# Editing a minibinder against a Bradyrhizobium DUF4258 protein

The surface covered by this binder combined helices, strands and loops of a DUF4258 domain-containing protein from Bradyrhizobium. It offered several acidic side chains, some hydrophobic patches and the exposed start of the target chain. The binder was a miniprotein of 86 residues that met this surface with its first two helices and adjoining loops.

Target sequence: MISLSRHAQLRARQRGISREMIELMLTNADIEKNVGSHCTLVRVSKRHAKTIMRSDKLSKFALIWSEAQAEVVTVFPIHNTAIGRRYRSRH

Starting binder sequence: SRVERLLSVLESAENKELIREGLIRNMDRVFSYLSEEIERAKKDSRLREIVEQFLAALKEYLGSDREFARRLAEAQARFDEVKAAN

This is the structural model for those sequences.
């Protein structure tokens, strides 16, 4: 089972993000950004999501991966939060 | 690293077949990540261990795909040279 911090587990449940969705994001991510503290933002572009699933569902969220702990630290919607707007591509 | 992340996914995923399909779909990216990690592993024994584990996992779960297996053999050969030099 993919390691999620307790915070990430809570956020995924609150936001209706399944573990399968998280696994798909980690496997198919084409956008990654170093966000400090040995953490990486991981997301799937809308274009890539549509190629994979004929839907943009995979592109609706981003996750923060801890390189130090090898786990997902949090997940969040890319479009409906201040943190999501901060990391959204303009493409 | 991206390799460490993918290794964690391979080892931990509940739906192995879905992940296998995704890694095959993203083969070019997977092997690009692996090539970069092998290069970094020249100077980092921890990364050499990670690469070793990742190659083994890829062989176990994806070795039946013909094109994936061919590229995997090439990556394995390059990594063997890195191990022999260090």
């Amino acid at each position: 089972m993919i390691s999620l911090s307790r915070h990430a587990q809570l956020r995924a449940r609150q936001r209706g993000i399944s573990r399968e969705m998280i696994e798909l994001m980690l496997t198919n991510a084409d956008i990654e950004k170093n966000v400090g503290s040995h953490c990486t933002l991981v997301r799937v572009s809308k274009r890539h999501a549509k190629t994979i699933m004929r839907s943009d569902k995979l592109s609706k969220f981003a996750l923060i991966w801890s390189e130090a702990q090898a786990e997902v630290v949090t997940v969040f919607p890319i479009h409906n939060t201040a943190i999501g707007r901060r990391y959204r591509s303009r493409h | 690293s991206r390799v460490e992340r993918l290794l964690s996914v391979l080892e931990s995923a509940e739906n192995k077949e879905l992940i296998r399909e995704g890694l095959i779909r993203n083969m070019d990216r997977v092997f690009s990540y692996l090539s970069e990690e092998i290069e970094r592993a020249k100077k980092d024994s921890r990364l050499r261990e990670i690469v070793e584990q990742f190659l083994a996992a890829l062989k176990e779960y994806l070795g039946s795909d013909r094109e994936f297996a061919r590229r995997l053999a090439e990556a394995q050969a390059r990594f063997d040279e890195v191990k022999a030099a260090n």

All structures and outcomes here came from computation, and none was measured in an assay. Each round applied one edit to the best design so far. Target residues are labelled as such, and all others belong to the binder.

## Round 1: Tyr33Ile

Tyr33Ile probably cost affinity, according to the prediction. Tyr33, in helix 2, had formed a hydrogen bond with target Glu32. Isoleucine has no polar group to replace that bond, and the variant could not be placed on the target with confidence.

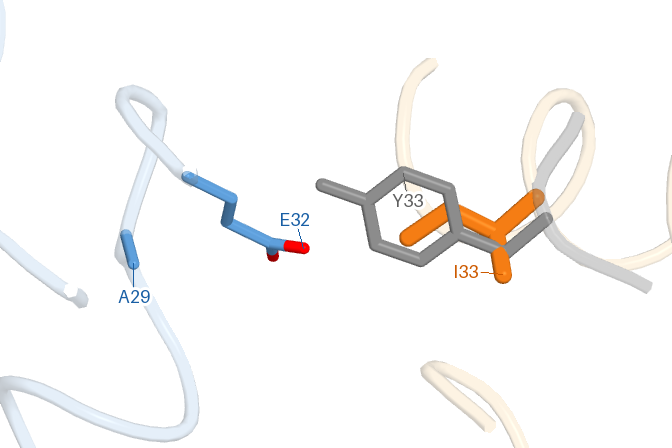
Tyr33Ile beside target Ala29 and Glu32, with the old side chain gray, the new one orange and target residues blue. Only one of the repeated predictions is pictured each time, with dashes for its possible hydrogen bonds; some don't hold up in repeat predictions, and the text doesn't count them.

## Round 2: Ala13His

Of the starting design and the Ala13His variant, the starting design was predicted to bind better. Ala13, in the loop between the first two helices, had rested against target Glu23. The variant had no reliable pose, and the ring may have been too bulky for this spot.

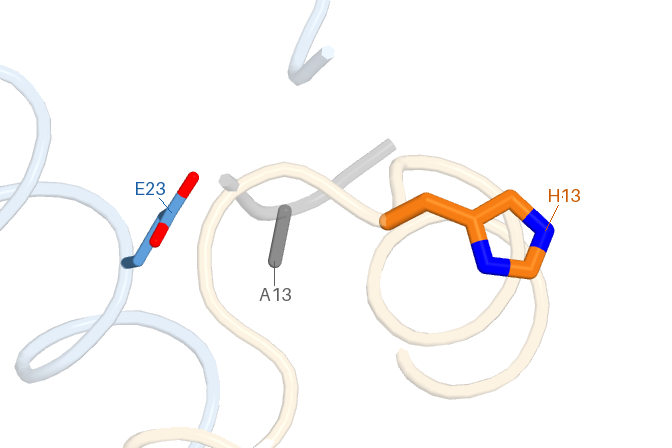
Ala13His near target Glu23.

## Round 3: Arg29Phe

Arg29Phe lowered the predicted affinity. Arg29, in helix 2, had lain against target Asp30, and its replacement left the binding mode uncertain. An aromatic ring was presumably a poorer neighbor for a carboxylate than a flexible, positive side chain.

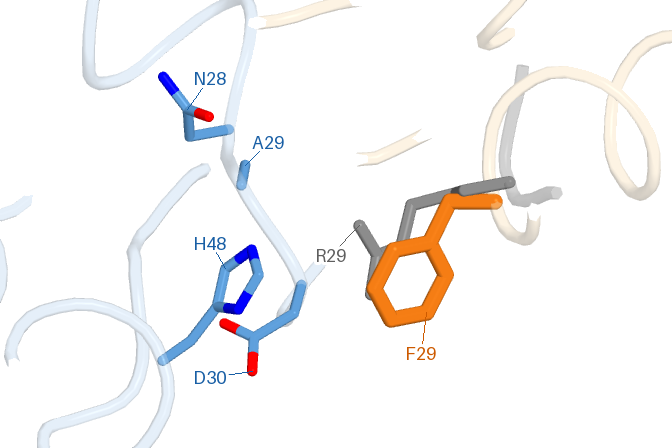
Arg29Phe with target Asn28, Ala29, Asp30 and His48.

## Round 4: Glu14Lys

The computed verdict on Glu14Lys was neutral, and the edit was not kept. Both loop residues bonded to target Glu23 through their backbone, which may explain why reversing the charge mattered so little.

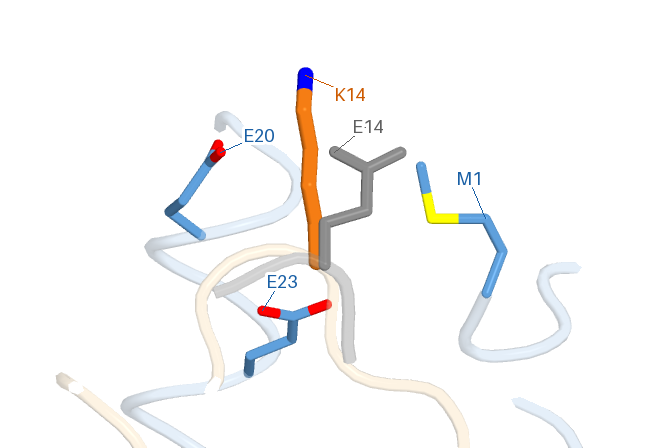
Glu14Lys with target Met1, Glu20 and Glu23.

## Round 5: Arg2His

Arg2His probably made no real difference to predicted binding. Arg2, in helix 1, had formed a salt bridge with target Glu32. Histidine stayed against that residue and made a hydrogen bond instead, apparently an adequate substitute. The starting design remained the best so far.

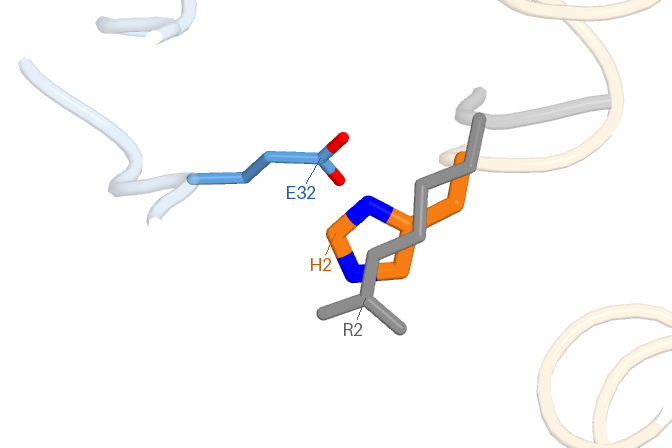
Arg2His beside target Glu32.

## Round 6: Gly22Ala

Between the starting design and the Gly22Ala variant, the prediction favored the variant. Either residue only grazed target Thr27 and Asn28, but contacts shifted elsewhere. Arg5 gained a salt bridge with target Glu67, Leu6 met target Thr27, and Val9 traded target Ile2 for target Glu23. Glu4 no longer lay close to the like charge of target Glu67, while Ser12 lost one hydrogen bond to target Met1.

Alanine favors a helix more than glycine does, so it may have steadied helix 2 and improved the overall fit. Ala22 was carried forward.

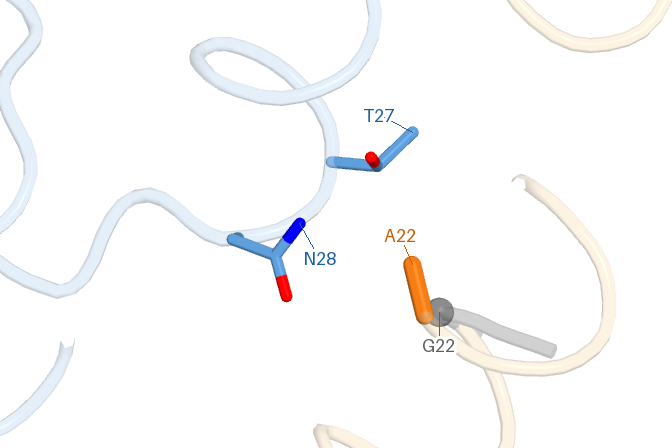
Gly22Ala beside target Thr27 and Asn28.

## Round 7: Tyr33Val

Tyr33Val sharply reduced the predicted affinity. The hydrogen bond to target Glu32 disappeared, and valine made no lasting contact with the target. Together with the isoleucine result, this suggested that a shorter, nonpolar, beta-branched residue suited this helical position poorly.

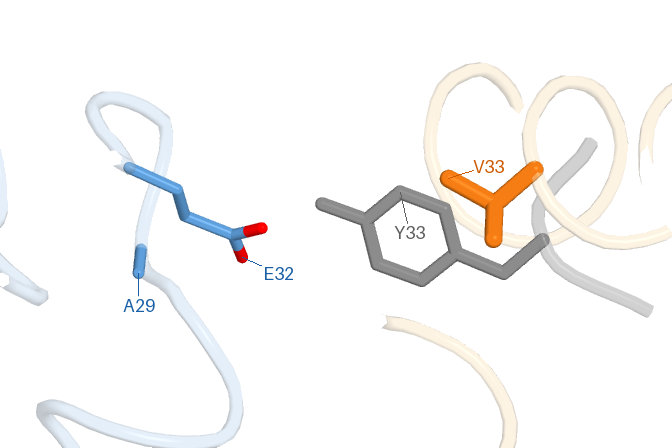
Tyr33Val with target Ala29 and Glu32.

## Round 8: Ser1Glu

For Ser1Glu, the computed verdict was a large loss. The backbone of Ser1, at the binder's amino terminus, had bonded to target Glu67. No dependable pose emerged for the variant, and repulsion between the two carboxylates may have contributed.

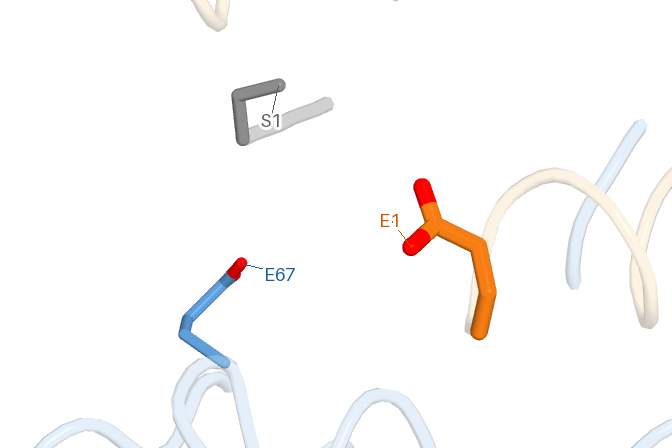
Ser1Glu near target Glu67, with the variant laid onto the earlier design's pose.

## Round 9: Ser12Ile

Ser12Ile was expected to lose a great deal of affinity. Ser12, at the end of helix 1, had lain against target Met1, shared a backbone hydrogen bond with it, and also bonded to the backbone of target Ile2. Isoleucine lacks a hydroxyl and probably crowded this close approach, although its placement was uncertain.

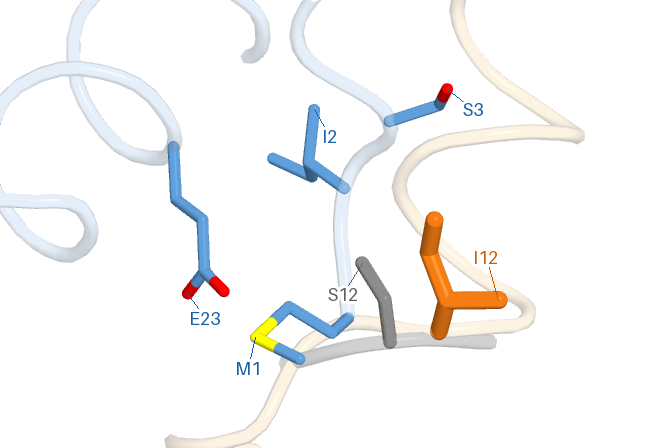
Ser12Ile with target Met1, Ile2, Ser3 and Glu23.

## Round 10: Ala13Glu

The best design so far was predicted to bind far better than its Ala13Glu variant. Ala13 now only brushed target Glu23. Like histidine, glutamate left the pose unresolved, plausibly because it was too large, with the added burden of a like charge.

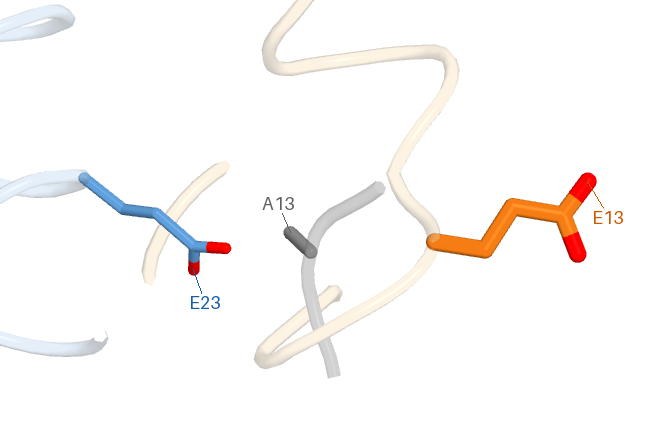
Ala13Glu near target Glu23.

## Round 11: Ser1Lys

Ser1Lys brought a steep fall in predicted affinity. Lysine lay against target Glu67, but the backbone hydrogen bond was lost, as was the bond from Ser12 to target Ile2. Both charges had now fared badly here, suggesting that the geometry of the terminus mattered more than electrostatics.

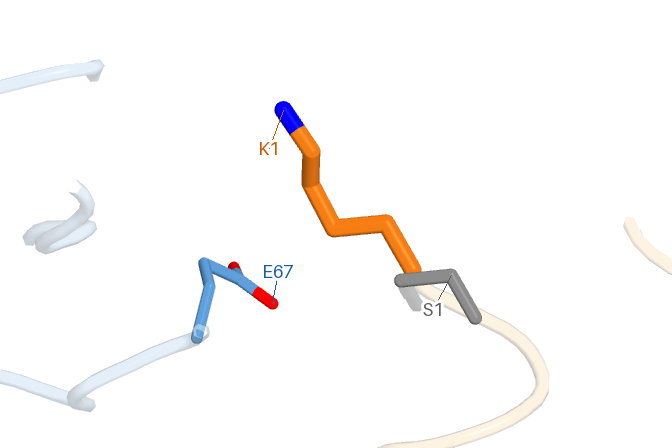
Ser1Lys beside target Glu67.

## Round 12: Leu18Tyr

Modelling Leu18Tyr returned a verdict of much weaker binding. Leu18, in helix 2, had touched target Glu20. Tyrosine kept that contact, reached target Leu24 and formed a hydrogen bond with target Glu23, while Val9 lost touch with that same glutamate. These contacts did not explain so large a loss.

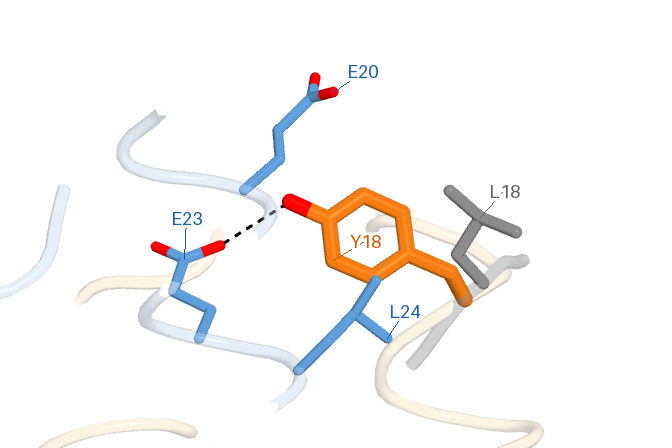
Leu18Tyr with target Glu20, Glu23 and Leu24.

## Round 13: Ser1His

Ser1His probably weakened binding, as judged by the model. Histidine scarcely reached target Glu67, and both the terminal backbone bond and the bond from Ser12 to target Ile2 were lost. All three larger replacements had done worse than serine, consistent with a preference for a small residue.

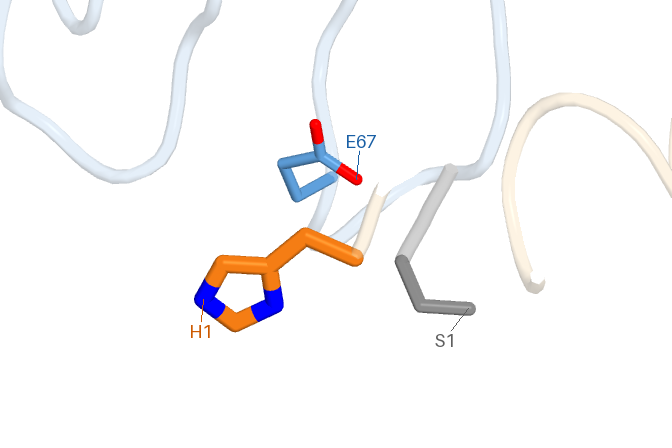
Ser1His near target Glu67.

## Round 14: Ser8Asp

Of the best design so far and the Ser8Asp variant, the former was by far the stronger predicted binder. Ser8, in helix 1, had lightly touched target Ile2 and Trp65. The variant lacked a trustworthy pose, perhaps because a charge was costly beside these hydrophobic groups.

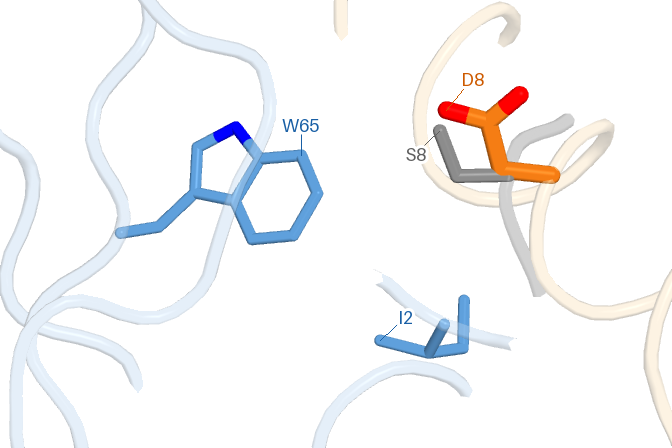
Ser8Asp with target Ile2 and Trp65.

## Round 15: Arg25His

Arg25His raised the predicted affinity and was carried forward. Both residues rested on target Ile52, but with histidine, Ala22 and Leu23 settled against target Thr27 as Val9 left it. The more compact side chain may have let helix 2 sit closer.

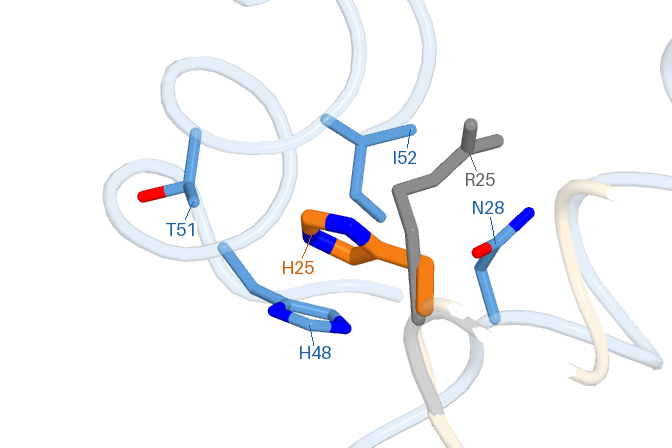
Arg25His with target Asn28, His48, Thr51 and Ile52.

## Round 16: Ala13Thr

The computed verdict on Ala13Thr was a gain, and the edit was kept. Where alanine had hardly touched target Glu23, threonine formed a hydrogen bond with it. His25 also gained contact and a hydrogen bond with target Thr51. Unlike histidine and glutamate, tried on earlier designs, threonine seemed small enough to fit while offering the carboxylate a donor.

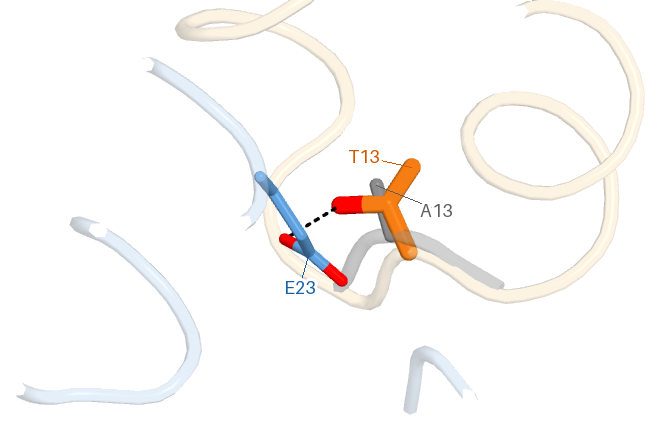
Ala13Thr beside target Glu23.

## Round 17: Arg5Val

Arg5Val was predicted to sacrifice much of the affinity. Arg5, in helix 1, had lain across target Leu26, Val42 and Trp65 and formed salt bridges with target Glu32 and Glu67. Valine kept only the leucine and tryptophan contacts. Glu4 again sat near target Glu67, and His25 left target Thr51. Arginine's length and charge both appeared to matter.

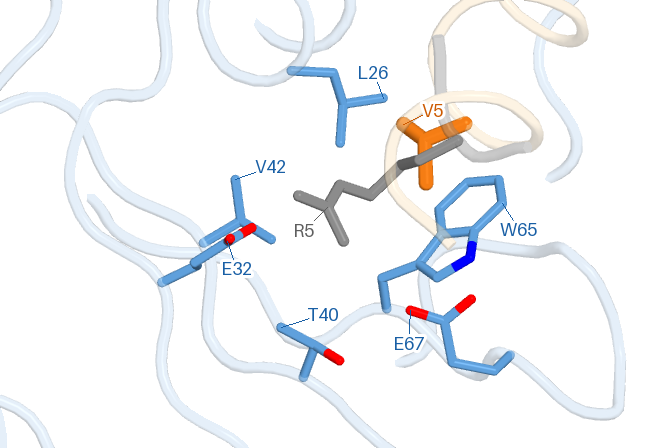
Arg5Val with target Leu26, Glu32, Thr40, Val42, Trp65 and Glu67.

## Round 18: His25Arg

Between the best design so far and the His25Arg variant, the prediction favored keeping histidine. Arginine returned to target Ile52 and gave up the hydrogen bond to target Thr51, while Ala22 lost contact with target Thr27. The reversal supported the view that the compact ring seated helix 2 better.

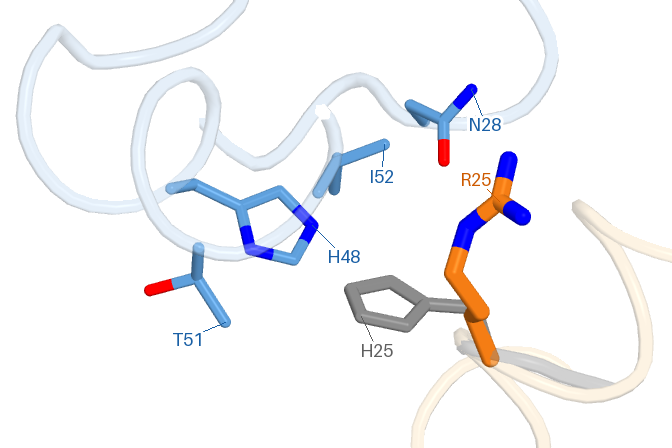
His25Arg with target Asn28, His48, Thr51 and Ile52.

## The resulting design

The best design overall combined Gly22Ala, Arg25His and Ala13Thr. It was predicted to bind far better than the starting design, with a confidently modelled interface.

Final binder sequence: SRVERLLSVLESTENKELIREALIHNMDRVFSYLSEEIERAKKDSRLREIVEQFLAALKEYLGSDREFARRLAEAQARFDEVKAAN

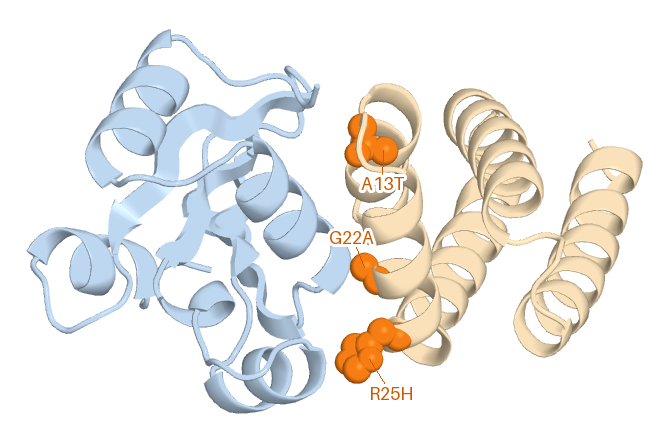
The final complex, with the target pale blue, the binder pale orange and the side chains that differ from the start as orange spheres.

## What the target wants from a binder

Along helix 1, the predictions favored a long, positive Arg5 that covered target Leu26, Val42 and Trp65 while pairing with target Glu32 and Glu67. They favored small serines at positions 1, 8 and 12, next to target Glu67, Trp65 and Met1 respectively. Position 2 accepted arginine or histidine as a partner for target Glu32. In the loop, position 13 did best with a small hydrogen bond donor for target Glu23, whereas position 14 tolerated either charge.

Along helix 2, the predictions favored alanine at 22 against target Thr27, histidine at 25 beside target Thr51, and arginine at 29 against target Asp30. Asn26 bonded to target Asn28 and His48 but was never varied. Leu18 and Tyr33 outperformed their replacements, although neither made a clear contact in the final model.

The predictions argued against bulk at positions 1, 12 and 13, acidic residues at 1, 8 and 13, aromatic replacements at 18 and 29, and short hydrophobic residues at 5 and 33.